Mutating an antibody Fv against an RlpA-like barrel protein

The target, from an RlpA-like double-psi beta-barrel domain protein of Mycena albidolilacea: MVQTILAASFYDPNGGTGACGSVLQNSDFIVALGEDTWANGAHCGATVPVTYNGHSISVTVADRCPGCNSLHGAHSIDLSRGAISALDSNYENDGIITVQWTLP

The starting antibody Fv: VH: EVQLVESGAEVKKPGSSVKVSCKASGGTFKKYVITWVRQAPGQGLEWVGGFNRIYNTANYAQKFQGRVTITADESTSTAYMELTSLTSEDTAVYYCARLEPHPLNGFDPWGQGTLVTVSS VL: DIQLTQSPSSLSASVGDRVTITCQASQDISTLLNWYQQKPGKAPNLLIYDASNLHTGVPSRFRGSGSGTDFTFTISSLQPEDIATYYCQQLRSIPFTFGQGTRLEIK

Structure prediction before any mutation:
Amino acid sequence: MVQTILAASFYDPNGGTGACGSVLQNSDFIVALGEDTWANGAHCGATVPVTYNGHSISVTVADRCPGCNSLHGAHSIDLSRGAISALDSNYENDGIITVQWTLP
Amino acid sequence: EVQLVESGAEVKKPGSSVKVSCKASGGTFKKYVITWVRQAPGQGLEWVGGFNRIYNTANYAQKFQGRVTITADESTSTAYMELTSLTSEDTAVYYCARLEPHPLNGFDPWGQGTLVTVSS
Amino acid sequence: DIQLTQSPSSLSASVGDRVTITCQASQDISTLLNWYQQKPGKAPNLLIYDASNLHTGVPSRFRGSGSGTDFTFTISSLQPEDIATYYCQQLRSIPFTFGQGTRLEIK
Repeated sequence: MVQTILAASFYDPNGGTGACGSVLQNSDFIVALGEDTWANGAHCGATVPVTYNGHSISVTVADRCPGCNSLHGAHSIDLSRGAISALDSNYENDGIITVQWTLP
Repeated sequence: EVQLVESGAEVKKPGSSVKVSCKASGGTFKKYVITWVRQAPGQGLEWVGGFNRIYNTANYAQKFQGRVTITADESTSTAYMELTSLTSEDTAVYYCARLEPHPLNGFDPWGQGTLVTVSS
Repeated sequence: DIQLTQSPSSLSASVGDRVTITCQASQDISTLLNWYQQKPGKAPNLLIYDASNLHTGVPSRFRGSGSGTDFTFTISSLQPEDIATYYCQQLRSIPFTFGQGTRLEIK
């Protein structure tokens, strides 16, 4: 699969139960998938690398982002606060960043 | 905790323009979209458009293409909707609302609404 | 554009009644459907998002269900404060669209 450049926003899970069934904390390294990649949870638990400006982390697919595609474009994702802060120290000001990853 | 406060009611003549403001307080303004919905007297809700931060552009319902401009000023946490070439059919209450794609994918909160009356 | 058709357009019911409103989408919208309540002179309020999730602070008598094209909104036991117009809304694709509304009155 060719790596894709896509928009990544962030959110706080705040101890809620994600769409994959696990309780999620803001510090976890997790990702919520948009509808076009969600595939009825087929990717739950997958670990994927995400790269921003040469910095890479690994995140676990743990949640669903229902509004990502319509607002942020094809293949867009929503990262936990922990994940996006590890990629971009200026994430609160940036709000949305452009990342690379291999779509599941 | 997010609150949206809109500008005051406007009375306009046909052919003119109106610019409604929506000032946000609370939360991170860059994190959510301010979207616009109008409601003519006694009628239903009609989405006008919203601002897309990723592409630094607005998206509009086709009905309003060419007549509406939606912008945002992040330094003042204020969104704007400008509608031109007004007709009496544009008489409505204009609401702004916050939209985040996740975890809550919905319009919440809403501004109090701005009545725009277009009369000849 | 995705059209949403609500049924009925209006209804009258008594306090304590079960109220059912339906919303049909012109194409598959998955679960990307919301329900709003609007009281006269006020902005709409979000009640239910993603077809079935109650927004914070919404009483448990409100319920949503459905997926694809057919969606249902139910009030299990109507209260006097539930007099309002109810709207469904799809967030599957731009332009975001609303149903025509259902006006609910107390007998």

Heavy- and light-chain residues carry the prefixes H: and L:, and target residues have none. Numbering is sequential along each chain shown. All structures and binding outcomes here are computed, and none has been measured.

The site comprises a short helical stretch from G67 to H72, the loop from D63 to P66 that precedes it, and strand residues including F10, Y11 and D78. CDR-H3 lies across the middle, with CDR-H2 toward H72 and I96 and the light chain toward E35 and R64. Each step is compared with the parent sequence, the best design up to that point.

The first step is H:E100→Y/H:H102→N, in CDR-H3, and predicted affinity falls sharply. In the parent sequence, H:E100 only grazes L71, whereas H:H102 rests against Y11, C65 and P66 and hydrogen-bonds to D63, D78 and the R64 backbone. The variant cannot be placed reliably on the target. The histidine has more contacts to lose, but this step cannot separate the two mutations.

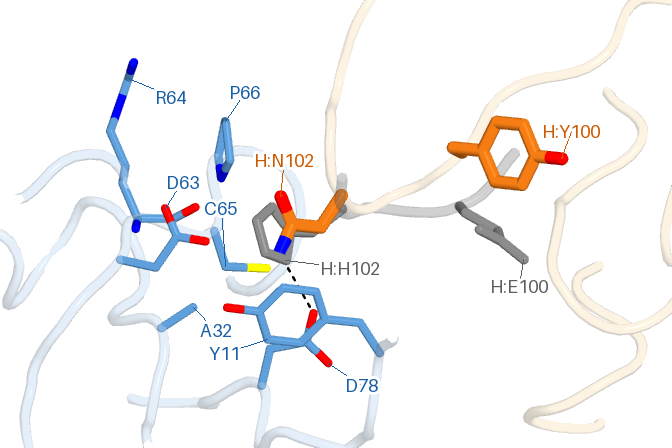
H:E100→Y/H:H102→N near Y11, D63, R64 and D78, with old side chains gray, new ones orange and target residues blue. Throughout, dashed lines are the polar contacts of just the one model drawn; the description keeps to bonds found in a majority of the models.

With H:K31→E, in CDR-H1, the Fv is predicted to bind much more weakly. The lysine lies against F10, and the glutamate variant has no dependable binding orientation. Reversing the charge may be costly because the acidic D12 is close by.

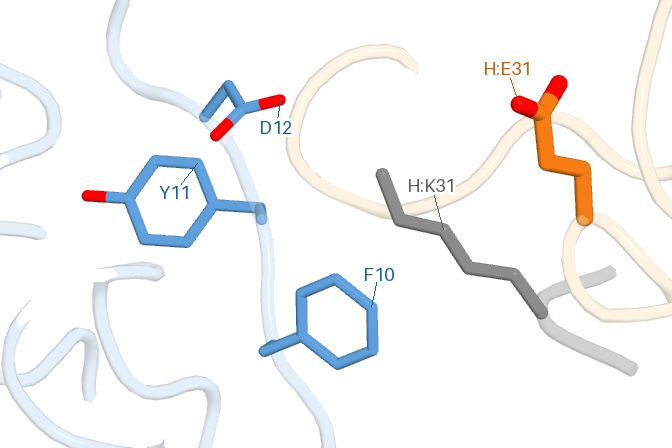
H:K31→E near F10, Y11 and D12, with the variant laid onto the parent's pose.

Next comes L:H55→Q, in CDR-L2, and predicted affinity falls. Neither side chain makes a steady contact with the target, yet CDR-H3 sits differently: H:H102 and H:N105 leave P66, while H:L104 meets P66 and G67. The effect is presumably indirect, perhaps through the way the light chain supports that loop.

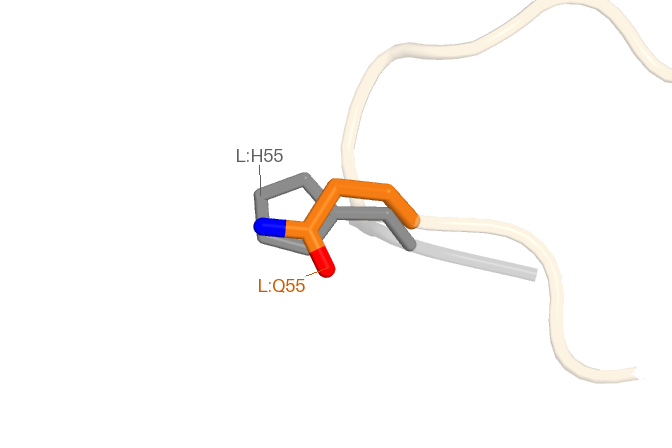
L:H55→Q, with no target residue close enough to draw.

H:N105→Y, in CDR-H3, leaves predicted affinity about the same. The asparagine touches P66, but the tyrosine finds no lasting partner. H:L104 moves onto P66 and G67, which may offset the packing lost between H:H102 and P66, H:P101 and C65, and H:K30 and N93.

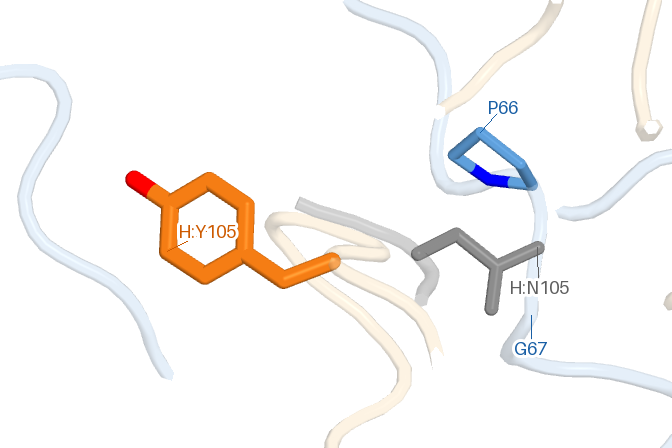
H:N105→Y beside P66 and G67.

When H:H102→N is made alone, the Fv is predicted to bind more weakly, and its position on the target becomes uncertain. Asparagine can form hydrogen bonds, but it is shorter than histidine and has no ring. It probably cannot reach D63 and D78 while also covering Y11. The fall is smaller than in the first step, suggesting that H:E100→Y added to that loss.

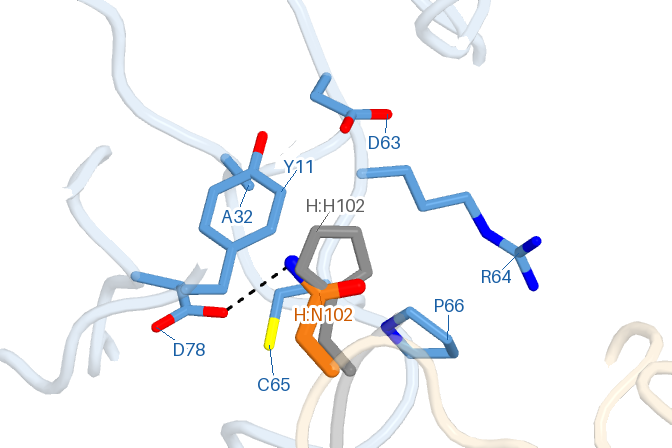
H:H102→N among Y11, D63, R64, P66 and D78.

Predicted affinity falls steeply with L:L32→F, in CDR-L1. The leucine fits against E35 and P66, whereas the phenylalanine variant yields no convincing complex. Both side chains are hydrophobic, so shape is the likely problem: a broad, rigid ring may crowd this edge of the site.

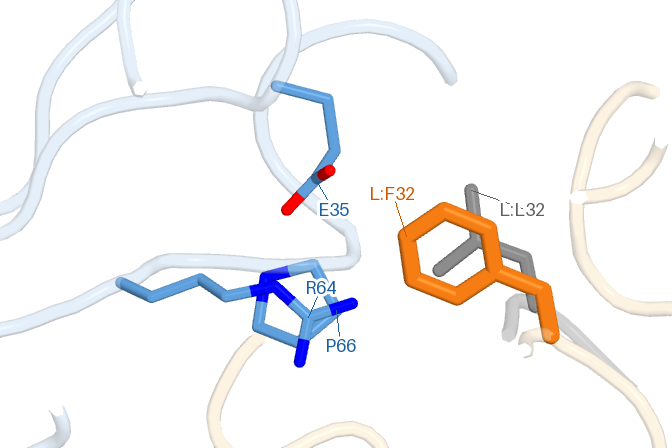
L:L32→F near E35, R64 and P66.

The following step, H:H102→Y, is predicted to bind far more weakly, with no reliable placement of the Fv. Tyrosine keeps an aromatic ring but is longer, and it lacks the ring nitrogens that suit D63, D78 and the R64 backbone. Taken with the asparagine result, this suggests that the pocket needs both the size and the hydrogen-bonding pattern of histidine.

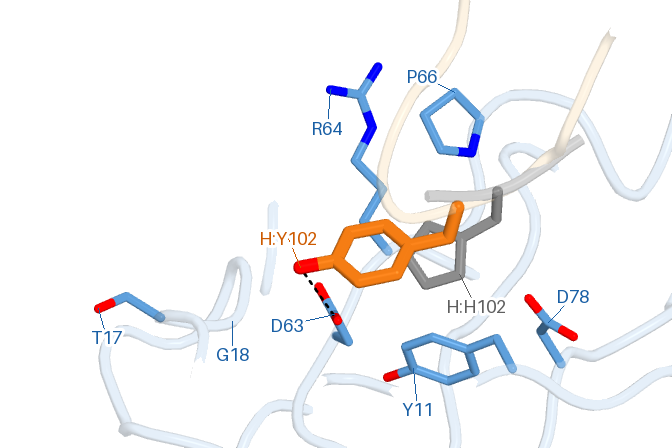
H:H102→Y among Y11, G18, D63, R64 and D78.

H:E100→L also brings a large fall in predicted affinity. The variant has no well-defined binding mode, and the glutamate's marginal contact with L71 does not explain why. The residue may instead help to shape CDR-H3.

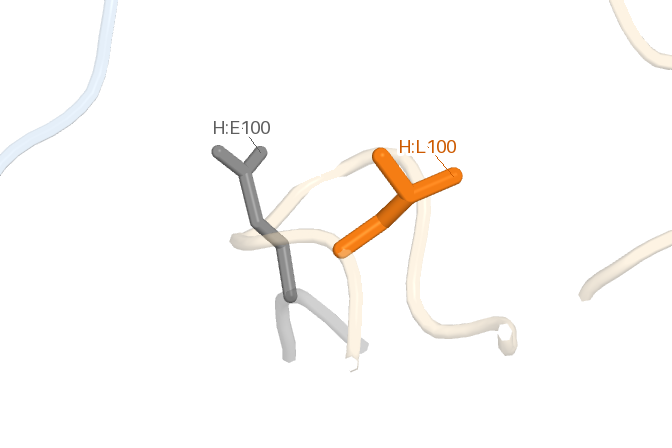
H:E100→L, with no target residue near enough to show.

After H:I54→T, in CDR-H2, predicted affinity is essentially unchanged. Isoleucine touches A7, H72 and I96, and the smaller, more polar threonine keeps H72 and I96. Elsewhere, L:L32 loses E35. The contacts with A7 and E35 therefore seem dispensable here.

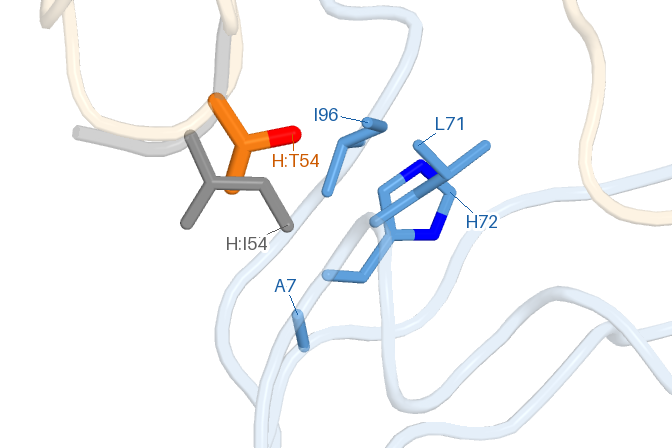
H:I54→T near A7, H72 and I96.

H:L99→A, in CDR-H3, likewise makes little difference to predicted affinity. Alanine still touches L71, so the rest of the leucine side chain apparently adds little. H:K31 gains a hydrogen bond to the F10 backbone, while H:K30 loses its packing with N93 and L:L32 slips off E35. The parent sequence is still the starting Fv.

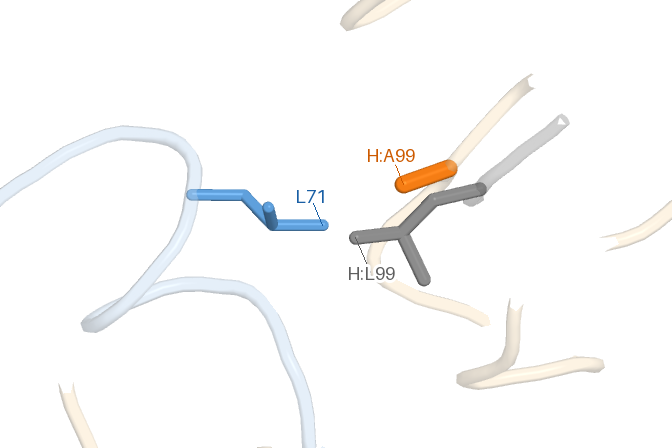
H:L99→A beside L71.

The next step is H:I54→D/H:Y55→R, in CDR-H2, and predicted affinity rises. The aspartate gives up isoleucine's contacts with A7 and I96 and only brushes H72. The tyrosine had skimmed H72 and G73, and the arginine has no steady partner in this model. These contacts do not account for the gain. Charged side chains may suit the rim of the interface, but neither mutation can be credited alone. Both enter the parent sequence.

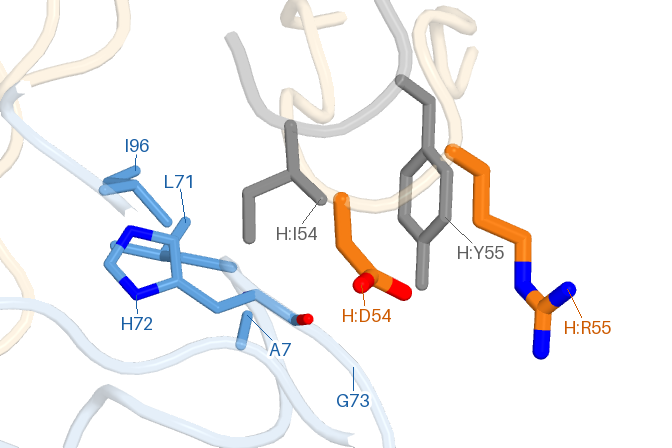
H:I54→D/H:Y55→R near A7, H72, G73 and I96.

With L:D50→G, in CDR-L2, the Fv is predicted to bind much more weakly. The aspartate forms a salt bridge with R64, and glycine has no side chain to replace it. L:F96 also loses L71, so the charge pair may help to hold the light chain in position.

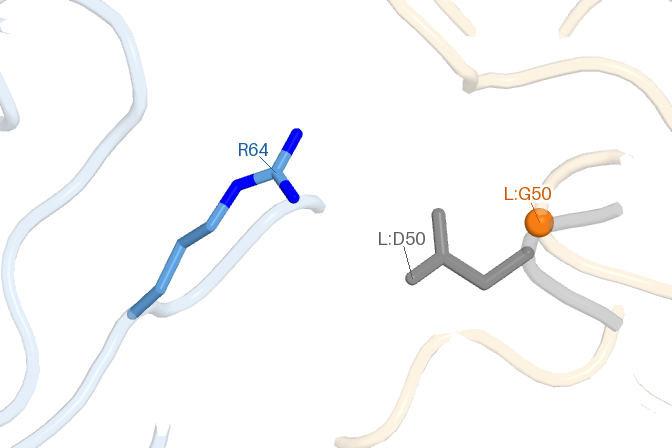
L:D50→G opposite R64.

Predicted affinity rises with H:N105→F, which joins the parent sequence. Where asparagine touches only P66, phenylalanine covers P66, G67 and L71, a largely nonpolar patch well suited to a flat ring. Tyrosine did not settle there earlier. Its hydroxyl may be the obstacle, although that step used a parent with a different CDR-H2.

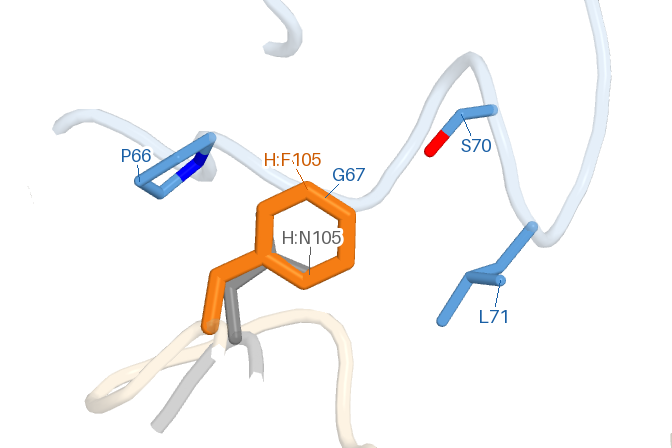
H:N105→F near P66, G67, S70 and L71.

For H:E100→G, predicted affinity falls. The glutamate's faint contact with L71 disappears, and the neighboring H:P101 loses G67 and L71, including its backbone hydrogen bond to G67. A new hydrogen bond from L:S30 to E35 does not compensate. Glycine may loosen the loop, and since leucine also fared poorly here, glutamate itself seems to support the bound shape of CDR-H3.

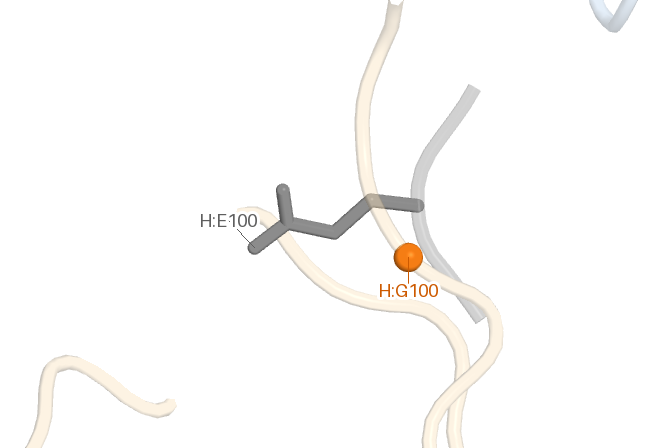
H:E100→G, with the parent laid onto the variant's pose and no target residue close enough to draw.

L:D50→S is predicted to bind far more weakly, and the model no longer settles on a trustworthy complex. Serine offers a hydroxyl but is short and uncharged, so it cannot form the salt bridge with R64. The glycine and serine results together point to a need for the carboxylate.

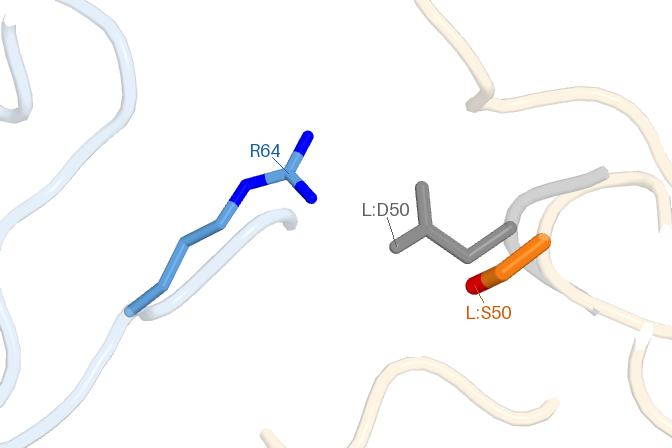
L:D50→S opposite R64.

With H:P101→L, in CDR-H3, the Fv is predicted to bind more tightly, and the mutation is carried forward. Leucine keeps the proline's partners, C65, G67, C68, L71 and H72, along with the backbone hydrogen bond to G67. Its larger side chain may fill this hollow more completely. The surroundings adjust too: H:N52 hydrogen-bonds to H72, and L:S30 and L:L32 engage E35, while H:K30 leaves N93 and H:L99 leaves L71.

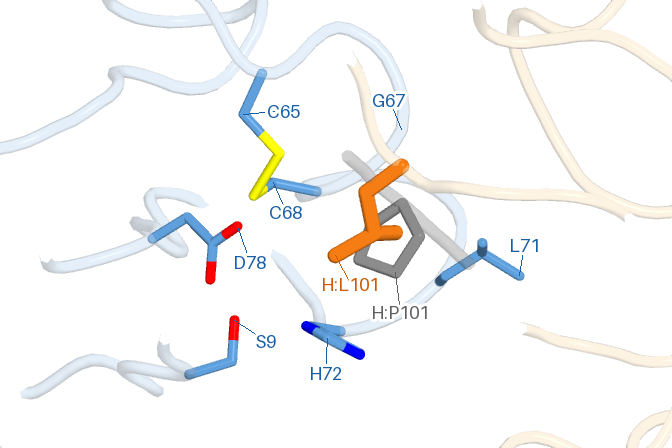
H:P101→L among C65, G67, C68, L71 and H72.

H:F105→L makes predicted affinity fall sharply. Leucine holds none of the ring's contacts with P66, G67 and L71, and H:H102 loses its hydrogen bond to the R64 backbone, although H:L99 returns to L71. Hydrophobicity alone seems insufficient, and the reach and flat face of phenylalanine probably matter.

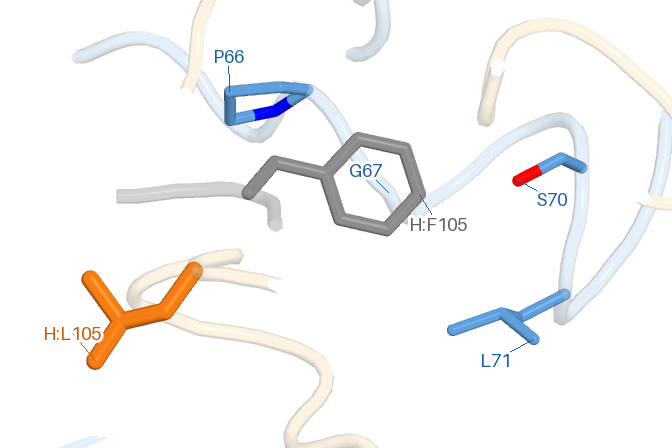
H:F105→L near P66, G67, S70 and L71.

H:D54→Y produces no clear change in predicted affinity, so the aspartate stays. In the current parent sequence it lies against H72 and I96, and tyrosine does the same. H:H102 gains packing with D78, while the hydrogen bonds from H:K31 to the F10 backbone and from L:S30 to E35 are lost. As with threonine earlier, this position appears tolerant.

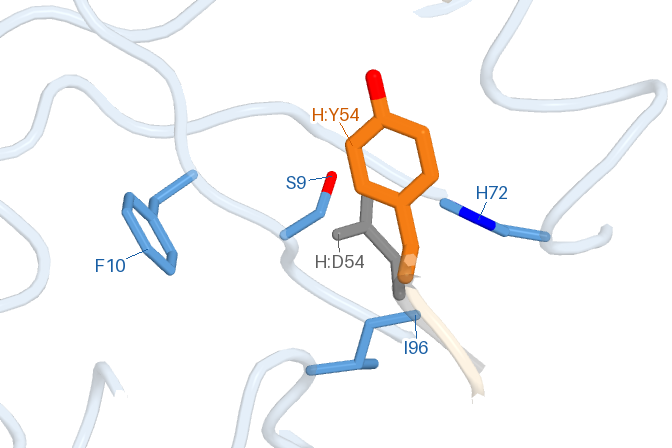
H:D54→Y near S9, F10, H72 and I96.

The best design overall carries H:I54→D/H:Y55→R/H:P101→L/H:N105→F. It has a confidently modelled interface and is predicted to bind much more tightly than the starting Fv.

Its sequence is: VH: EVQLVESGAEVKKPGSSVKVSCKASGGTFKKYVITWVRQAPGQGLEWVGGFNRDRNTANYAQKFQGRVTITADESTSTAYMELTSLTSEDTAVYYCARLELHPLFGFDPWGQGTLVTVSS VL: DIQLTQSPSSLSASVGDRVTITCQASQDISTLLNWYQQKPGKAPNLLIYDASNLHTGVPSRFRGSGSGTDFTFTISSLQPEDIATYYCQQLRSIPFTFGQGTRLEIK

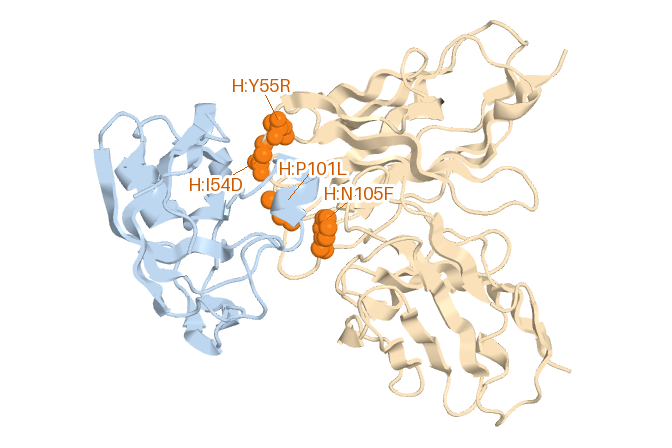
The final complex, with the target pale blue, the Fv pale orange and the side chains that differ from the start as orange spheres.

The predictions favor a binder whose CDR-H3 combines a precise polar fit with nonpolar packing. H:102 is best as histidine, which in the final design lies against Y11, C65 and P66 and hydrogen-bonds to D78 and the R64 backbone. Beside it, the models prefer leucine at H:101, between C65 and H72, and phenylalanine at H:105, over P66, G67 and L71. H:V33 and L:F96 add further cover for L71.

Around this core, the predictions favor aspartate at L:50 to pair with R64, leucine at L:32 against E35 and P66, and lysine at H:31 by F10. The CDR-H2 rim does well with H:D54 and H:R55 together, and in the final model the arginine reaches I96 and hydrogen-bonds to the H72 backbone. H:54 accepts varied side chains, and H:99 tolerated alanine in the starting Fv.

The changes to avoid, by the same predictions, are replacing H:H102, removing the charge at L:50, reversing it at H:31, putting a bulky ring at L:32 and using leucine at H:105. H:E100 and L:H55 are also best kept, because mutating them lowers predicted affinity even though they make little or no contact with the target.